Q: The target is anthranilate 1,2-dioxygenase from Photorhabdus: MNRTPEFRELTLDVQWLYTLYNEFLDEGNIEQWPNFFVKDSHYRITSRENFDQNFPLSFVLCDGQKMIKDRAIALQKTVMYRRRSQCRIVSGVRLISIDDVNVYGIKACSSFAIYESLYGESSKLLVCGRSHDVIVQDDDILKFKDRVCIIDTNVIPDSMVFPI
The starting design is an antibody Fv: VH: EVQLQQSGAELVKPGASVKLSCKASGYTFTNYFMHWVKQRPGRGLEWIGRIQPAFNYVKYNEKFKSKATLTVDKPSSTAYMQLSSLTSEDSAVYYCARGHGPVEPKRDYWGQGTTLTVSS VL: QAVVTQESALTTSPGETVTLTCRSSTGAVKTSNSVNWVQEKPDHLFTGLIGGSGERYPGVPARFSGSLIGNKAALTITGAQTEDEAIYFCALSRLLLKVFGGGTKLTVL

Here is the predicted structure of the unmutated complex.
């Protein structure tokens, strides 16, 4: 049973990781995005269908922190004509397992929704879905070792530019 | 530049309480844990605990759970440690230290230390 | 409850390689991402050296490296210099709870 004080405190630490991660992305601090991942990490955005059937197809696949850094550099160089704001809402954070945290990590999942507001327009839902994450300790903080973002729609947004 | 400025030396009597402060500047206070560390001569370092300032979420070394209370004041970017029921074993230098986070540069930062002397 | 044990003192000479170790009472140190190394110089001057995965922090000389050796964490100074005379602490973490070792006094003669 994962109702111990240790489990509850770890859940709060995991929620802190998601809070920081989303604040940095919402504020446009893309340069810092790779620092939420360990060197031997994996980041993936895929559809519900691909995930449920174990298909390897992905809208975005970064194998290793180096590829995450390359994506961050590319995103920083992308010129967006319209000013915009994004708001990432994450909820339902729950720990699936807390096997040896220093070796296997913490398996967690969350629900997310990302809203985008173009200058002069109303806020609109950009994407929503679930994340399945493996989180490990590195130095004083928790970081992603594996992050799989599963989008609930089969209709790909015109631009899947920004990280989830 | 990141700076941690700790309060000055304290001389207190056994049985009293003291509240030590650590004023942070040069970074977003709520994005990083603040750690507290005890140093006695010949005894190395002892980690007391850490606080997450955004939510006042604290983890303590079990040894210090009944001795130390960690708090913050967000508007002043100041961390506090209250030590209660002081004894001579509490005489030490106490440091605040900002841990690492995702924001570059990846460094720890330490305060200058506060000397606490408990004497009768 | 964990006790972290380091050598109390080591002596080396300029140009030599010296290795400091850090052992946990609760078992083998199996990953470097839970290990930190900190240097204390006179007048309580603390500087972080090595973080997770054995990475040197910015500005730390290349002669410092972190690793795992057997069941222990290790800090190696390859080509020690006189300014490396200091006290070196390791810290081991689990679930973001931290335990420091007693420190190793390194003398460079």
């Amino acid at each position: 049973m994962n109702r111990t004080p240790e489990f509850r405190e770890l859940t709060l630490d995991v929620q802190w990781l998601y809070t920081l991660y989303n604040e940095f992305l919402d504020e446009g601090n893309i340069e810092q995005w790779p620092n939420f991942f360990v060197k031997d990490s994996h980041y993936r955005i895929t559809s519900r269908e691909n995930f449920d059937q174990n298909f390897p197809l992905s809208f975005v696949l970064c194998d290793g922190q180096k590829m995450i850094k390359d994506r961050a550099i590319a995103l920083q160089k992308t010129v967006m004509y319209r000013r915009r704001s994004q708001c990432r809402i994450v909820s339902g954070v729950r720990l699936i397992s807390i096997d040896d945290v220093n070796v296997y990590g913490i398996k967690a999942c969350s629900s997310f929704a990302i809203y985008e507001s173009l200058y002069g327009e109303s806020s609109k839902l950009l994407v929503c879905g679930r994340s399945h994450d493996v989180i490990v300790q590195d130095d004083d903080i928790l970081k992603f070792k594996d992050r799989v973002c599963i989008i609930d729609t089969n209709v790909i947004p015109d631009s899947m530019v920004f990280p989830i | 530049e990141v700076q941690l400025q700790q309060s000055g030396a304290e001389l207190v009597k056994p049985g009293a309480s003291v509240k030590l402060s650590c004023k942070a500047s040069g970074y977003t206070f709520t994005n990083y844990f603040m750690h507290w560390v005890k140093q006695r001569p010949g005894r190395g370092l002892e980690w007391i605990g850490r606080i997450q300032p955004a939510f006042n979420y604290v983890k303590y070394n079990e040894k210090f759970k009944s001795k130390a209370t960690l708090t913050v004041d967000k508007p002043s970017s100041t961390a506090y440690m209250q030590l209660s029921s002081l004894t001579s074993e509490d005489s030490a230098v106490y440091y605040c230290a900002r841990g690492h986070g995702p924001v570059e540069p990846k460094r720890d930062y330490w305060g200058q230390g506060t000397t606490l002397t408990v004497s009768s | 409850q964990a006790v972290v044990t380091q050598e109390s003192a080591l002596t080396t000479s300029p140009g030599e390689t010296v290795t400091l170790t850090c052992r946990s009472s609760t078992g083998a140190v199996k990953t470097s991402n839970s290990v930190n190394w900190v240097q204390e110089k006179p007048d309580h001057l603390f500087t972080g050296l090595i973080g997770g995965s054995g990475e040197r922090y910015p500005g730390v000389p290349a002669r410092f490296s972190g690793s795992l050796i057997g069941n222990k964490a290790a800090l190696t100074i390859t080509g020690a210099q006189t300014e490396d005379e200091a006290i070196y602490f390791c810290a081991l973490s689990r679930l973001l709870l931290k335990v420091f070792g007693g420190g190793t006094k390194l003398t460079v003669l």
How does it sit?

A: All structures and binding effects here are computed, not measured. Numbering is sequential along each chain, and residues not marked heavy or light are the target's. Light Leu96 nestles among Asp13, Gln137, Asp140, Ile141 and Leu142. Heavy Phe55 and heavy Val103 rest against the helical residues Trp16 and Phe24, respectively. Salt bridges join heavy Lys59 to Asp13, light Lys98 to Asp140, and light Glu55 to Lys39.

Q: Does light Ser34 to Gln with light Leu96 to Glu compromise binding?

A: Yes, predicted binding is far worse. No reliable pose emerges. Putting a carboxylate where leucine lay beside Asp13 and Asp140 is a plausible cause, though the edits aren't separated.

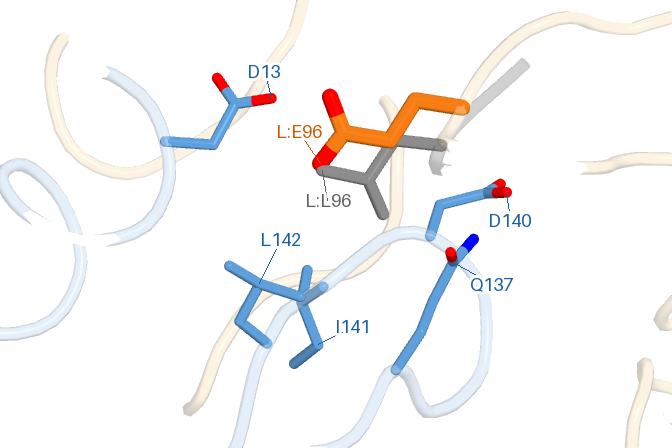
Light Leu96 to Glu, with the old side chain gray, the new one orange, and target residues including Asp13, Asp140 and Leu142 blue. These views use one predicted model apiece and draw its polar contacts as dashes; the text goes by what most predictions agree on, which may be fewer bonds.

Q: Can you tell me whether heavy Lys106 to Gln with light Thr31 to Leu improves or worsens binding?

A: It worsens it in the model. Light 31 trades Asn102 for target Val103, and light Asn33 loses its backbone hydrogen bond with Asp139. Heavy 106 has no lasting contact either way, but either edit could be responsible.

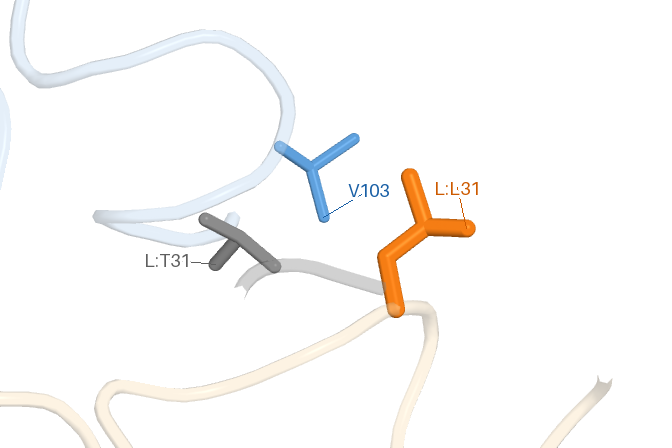
Light Thr31 to Leu beside target Val103, with the old binder overlaid on the new pose.

Q: What happens with light Asn36 to Asp and light Gly51 to Ala?

A: Predicted binding is roughly unchanged. Light 36 swaps a hydrogen bond to Asp139 for a like charge beside it, while light 51 still only grazes that residue. The contacts don't explain why this is tolerated.

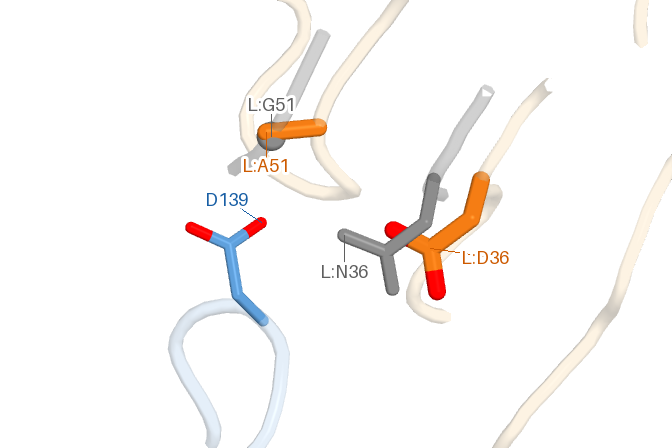
Light Asn36 to Asp and light Gly51 to Ala beside Asp139.

Q: Does heavy Gln52 to Val with heavy Pro102 to Thr compromise binding?

A: No, it's predicted to match the start. Heavy 102 gives up Asn35 and Phe36, and heavy Val52 merely brushes Trp16. New packing on Asp140 by heavy Phe33 and heavy His100 may compensate.

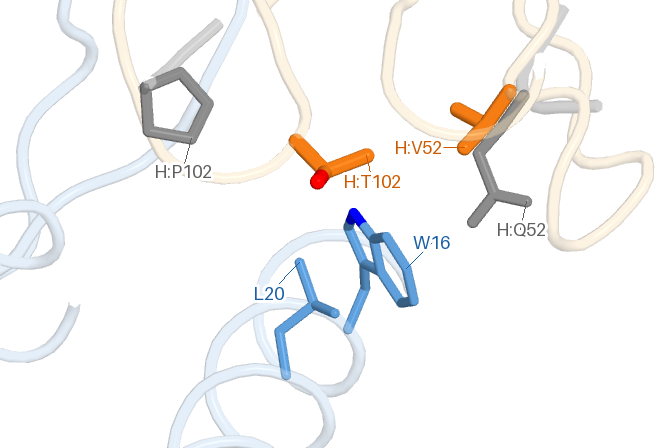
Heavy Pro102 to Thr and heavy Gln52 to Val near Trp16 and Leu20, with the old binder overlaid on the new pose.

Q: Does light Leu95 to Met improve or worsen binding?

A: Neither; the prediction looks neutral. Methionine loses Glu6 and a backbone hydrogen bond to Gln137, but keeps the hydrophobic contacts with Leu10 and Val101, which may suffice.

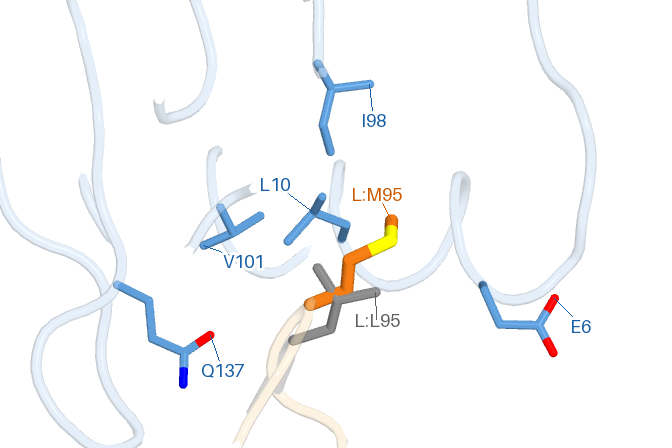
Light Leu95 to Met among Glu6, Leu10, Ile98, Val101 and Gln137.

Q: What happens if we go with light Gly52 to Ser and light Ser93 to Pro?

A: Modelled binding gets much weaker, with no dependable pose. Light Ser93 had a backbone hydrogen bond to Asn102, and light Gly52 skimmed Asp138 and Asp139. Adding proline or removing glycine could distort these binder loops.

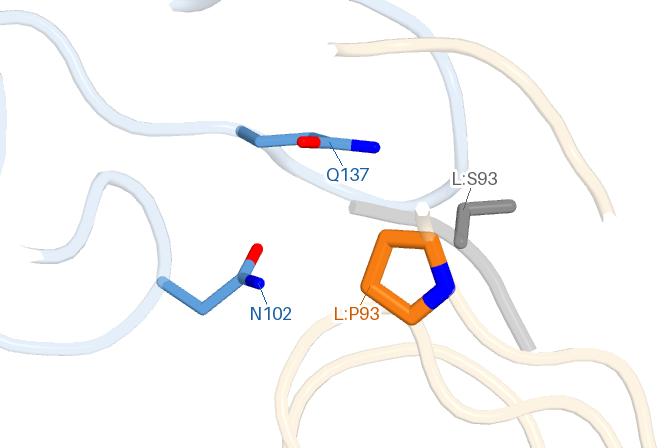
Light Ser93 to Pro near Asn102 and Gln137.

Q: Does light Leu96 to Trp compromise binding?

A: Yes, the prediction is worse. Tryptophan reaches Leu10 but loses Asp140, Ile141 and the backbone hydrogen bond to Gln137. The site seems to need leucine's shape as well as its hydrophobicity.

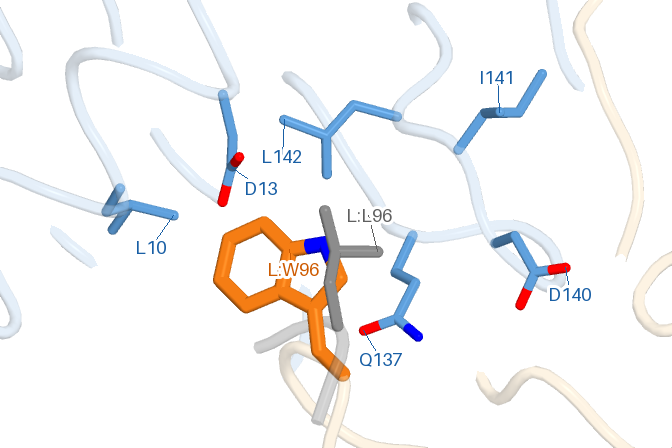
Light Leu96 to Trp among Leu10, Asp13, Gln137, Asp140, Ile141 and Leu142.

Q: Does light Glu55 to Ile with light Ser93 to Lys help or hurt?

A: It hurts predicted binding badly, and the pose is uncertain. Isoleucine cannot keep the Lys39 salt bridge, and lysine may crowd serine's place near Asn102. Either could matter.

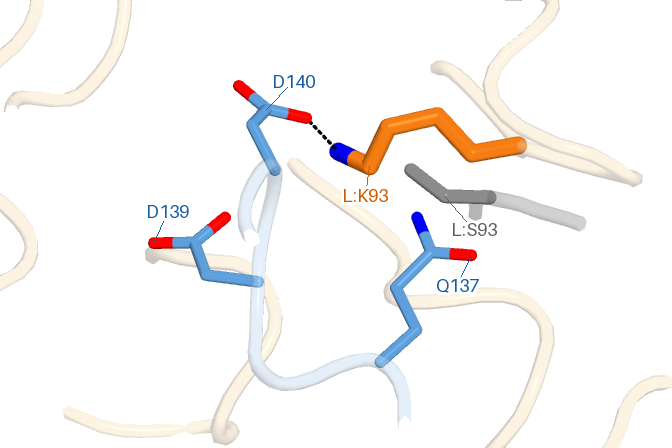
Light Ser93 to Lys near Gln137, Asp139 and Asp140.

Q: What happens with heavy Asn31 to Trp?

A: Predicted binding improves greatly, making this the best design so far. Asparagine hardly reached Phe24, whereas tryptophan lies against both Leu20 and Phe24. Fuller contact with this helix probably explains the gain, and the edit carries forward.

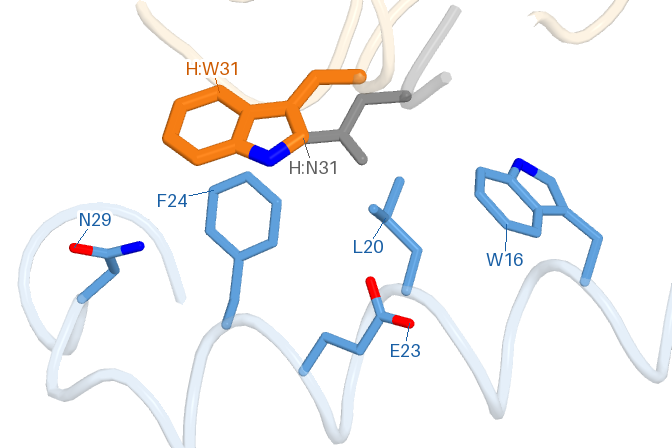
Heavy Asn31 to Trp near Trp16, Leu20, Glu23 and Phe24.

Q: Does heavy Gly99 to Asp with heavy Pro102 to Tyr compromise binding relative to that design?

A: No, it's a predicted improvement, and both edits join the best design so far. Proline touched Leu20, Phe24 and Phe36. Tyrosine leaves Phe24 but spans Leu17, Leu20, Asn35, Phe36, Ile141 and Lys143, and hydrogen-bonds to Leu142's backbone. A ring with a polar tip seems suited here, but heavy Asp99 also gains packing on Ile141, so neither earns sole credit.

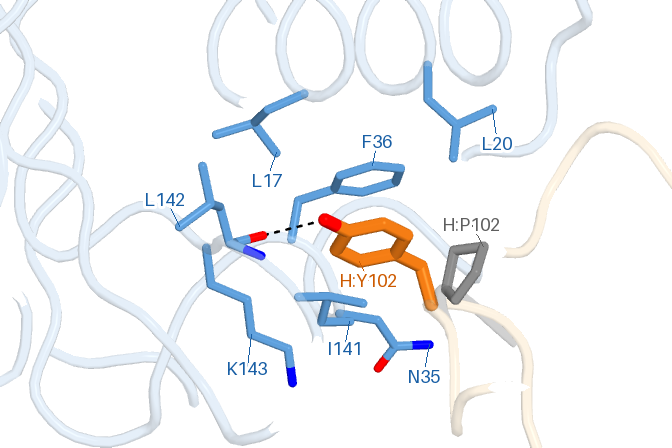
Heavy Pro102 to Tyr among Leu17, Leu20, Asn35, Phe36, Ile141, Leu142 and Lys143.

Q: Can you tell me whether heavy Tyr57 to Phe with light Ser34 to Pro improves on that?

A: It looks neutral in the model. The pose shifts: heavy 57, lacking its hydroxyl, exchanges hydrogen bonds with Glu9 and Asp13 for packing on Trp16, Thr19 and Leu20. Light Pro34 settles against Gln137 and Asp139. Gains and losses may cancel.

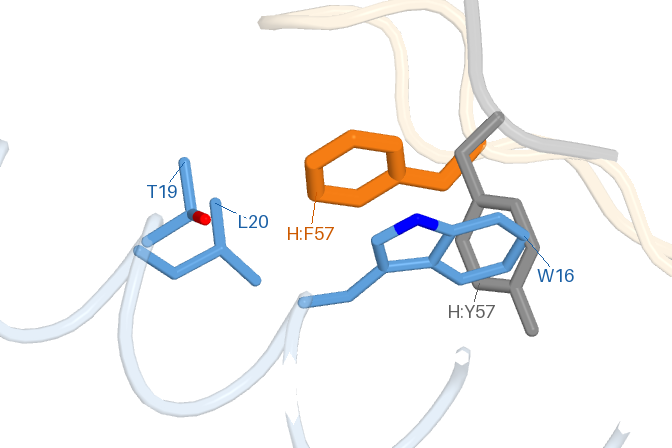
Heavy Tyr57 to Phe near Trp16, Thr19 and Leu20, with the old binder overlaid on the new pose.

Q: What happens with heavy Trp31 to Asp and heavy Ala54 to Lys?

A: Computed binding hardly changes. Heavy 31 keeps Phe24, loses Leu20 and a hydrogen bond to Glu23, and brings negative charge near Glu27. Heavy 54 moves from Trp16 to Glu23 and Phe24 and forms a salt bridge with Glu27, perhaps replacing tryptophan's hold on this helix.

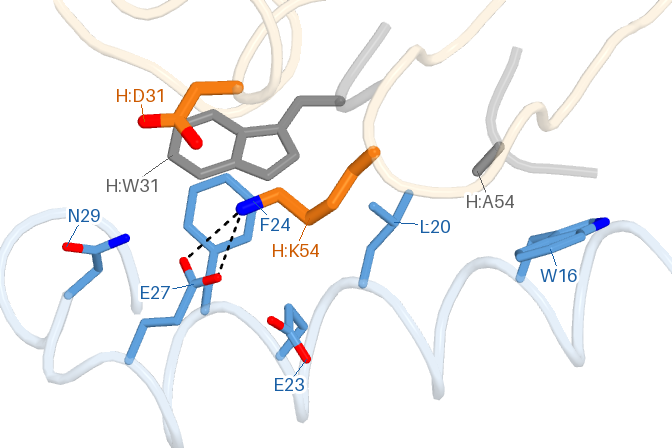
Heavy Trp31 to Asp and heavy Ala54 to Lys near Trp16, Leu20, Glu23, Phe24 and Glu27.

Q: Does heavy His100 to Ala with light Ser93 to Thr compromise binding?

A: No, it's expected to match the best design so far. Alanine drops histidine's contacts with Asp139 and Ile141. Threonine may offset that through packing and a backbone hydrogen bond to Gln137, which serine only grazed.

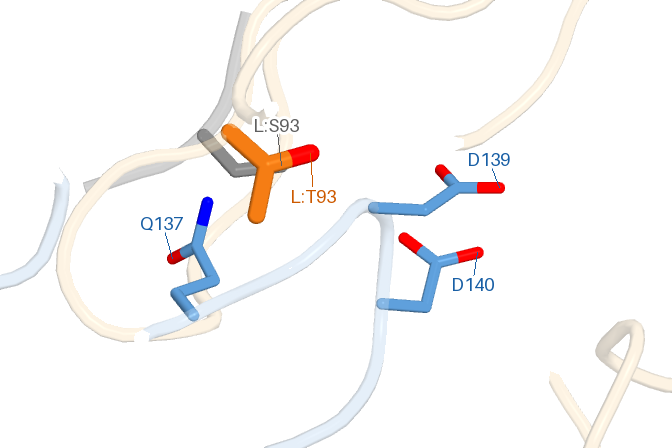
Light Ser93 to Thr near Gln137, Asp139 and Asp140.

Q: Does heavy Trp31 to Tyr with heavy Glu104 to Pro improve or worsen binding?

A: Neither, by prediction. Tyrosine still covers Leu20 and Phe24, hydrogen-bonding to Glu27 instead of Glu23, so another aromatic seems to serve. Heavy 104 stays at the fringe of Gln32 and Asn35.

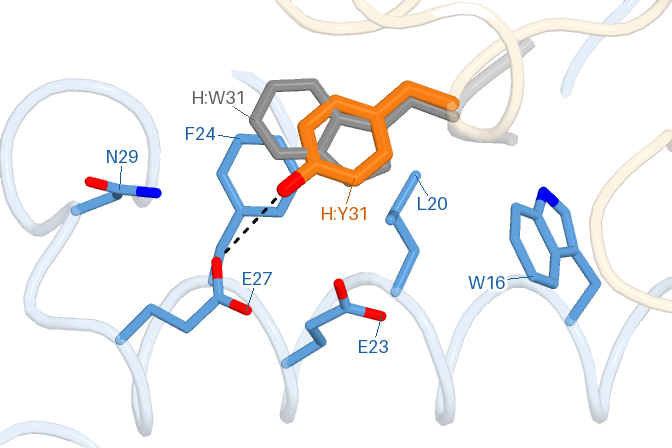
Heavy Trp31 to Tyr near Leu20, Glu23, Phe24 and Glu27.

Q: What happens if we go with light Ser34 to His and light Leu96 to Asn?

A: Predicted binding gets weaker. Histidine adds hydrogen bonds to Asn102 and Asp139's backbone, but asparagine loses leucine's hold on Gln137, Ile141 and Leu142. That loss probably outweighs the additions, although this trial doesn't isolate it.

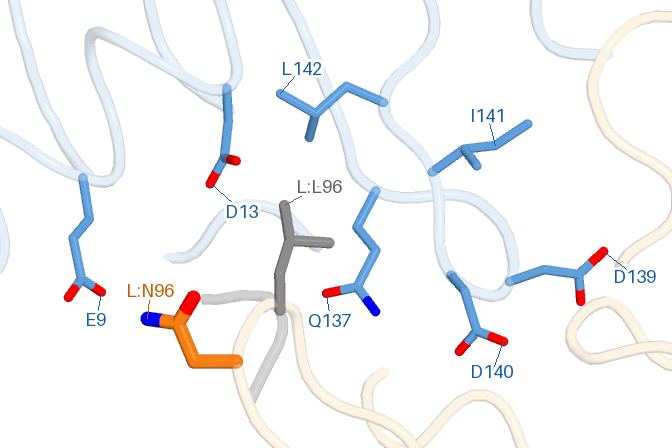
Light Leu96 to Asn near Glu9, Asp13, Gln137, Ile141 and Leu142.

Q: Does heavy Phe33 to Ser compromise binding?

A: No, modelled binding holds level. Its contacts with Trp16 and Ile141 disappear, while heavy Tyr102 gains packing on Leu142. Neighbouring side chains may make this ring dispensable.

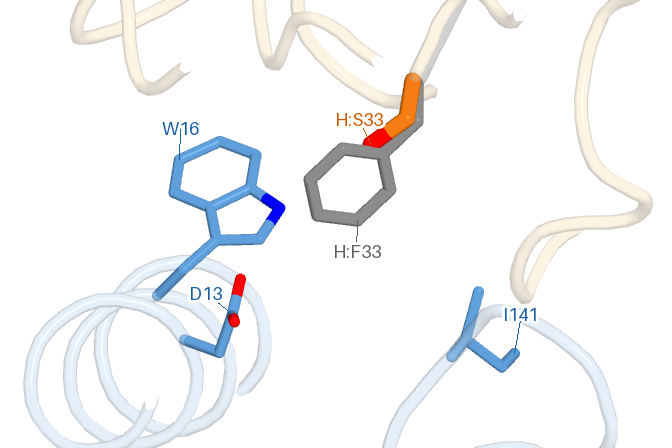
Heavy Phe33 to Ser near Asp13, Trp16 and Ile141.

Q: Which design is best overall?

A: The one combining heavy Asn31 to Trp, heavy Gly99 to Asp and heavy Pro102 to Tyr. It is predicted to bind far better than the start, with a confidently modelled interface.
Its sequence is: VH: EVQLQQSGAELVKPGASVKLSCKASGYTFTWYFMHWVKQRPGRGLEWIGRIQPAFNYVKYNEKFKSKATLTVDKPSSTAYMQLSSLTSEDSAVYYCARDHGYVEPKRDYWGQGTTLTVSS VL: QAVVTQESALTTSPGETVTLTCRSSTGAVKTSNSVNWVQEKPDHLFTGLIGGSGERYPGVPARFSGSLIGNKAALTITGAQTEDEAIYFCALSRLLLKVFGGGTKLTVL

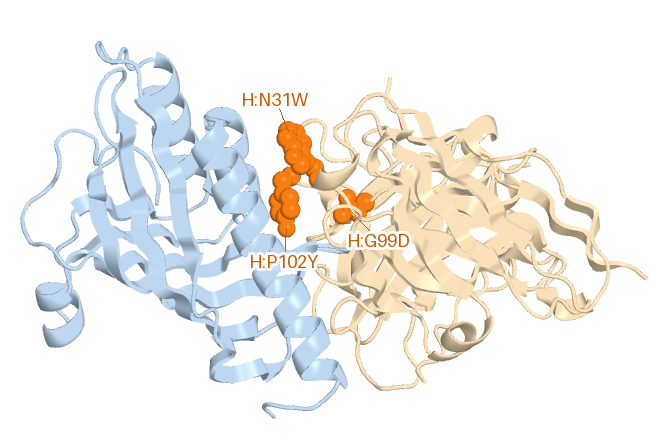
The final complex, with the target pale blue, the binder pale orange and the side chains changed from the start as orange spheres.

Q: What does this target want from a binder?

A: The predictions favor covering its hydrophobic helical surface. Tryptophan at heavy 31 covers Leu20 and Phe24, and tyrosine appears to substitute; aspartate holds level in a pairing with heavy Lys54. They also favor heavy Tyr102 together with heavy Asp99, engaging the region around Phe36 and Ile141.

On the light chain, they favor keeping leucine at 96, against Gln137, Ile141 and Leu142, and probably a small polar residue at 93 and glutamate at 55, facing Lys39. They disfavor tryptophan at light 96. On the weaker evidence of paired edits, they also argue against glutamate or asparagine there, and against proline or lysine at light 93.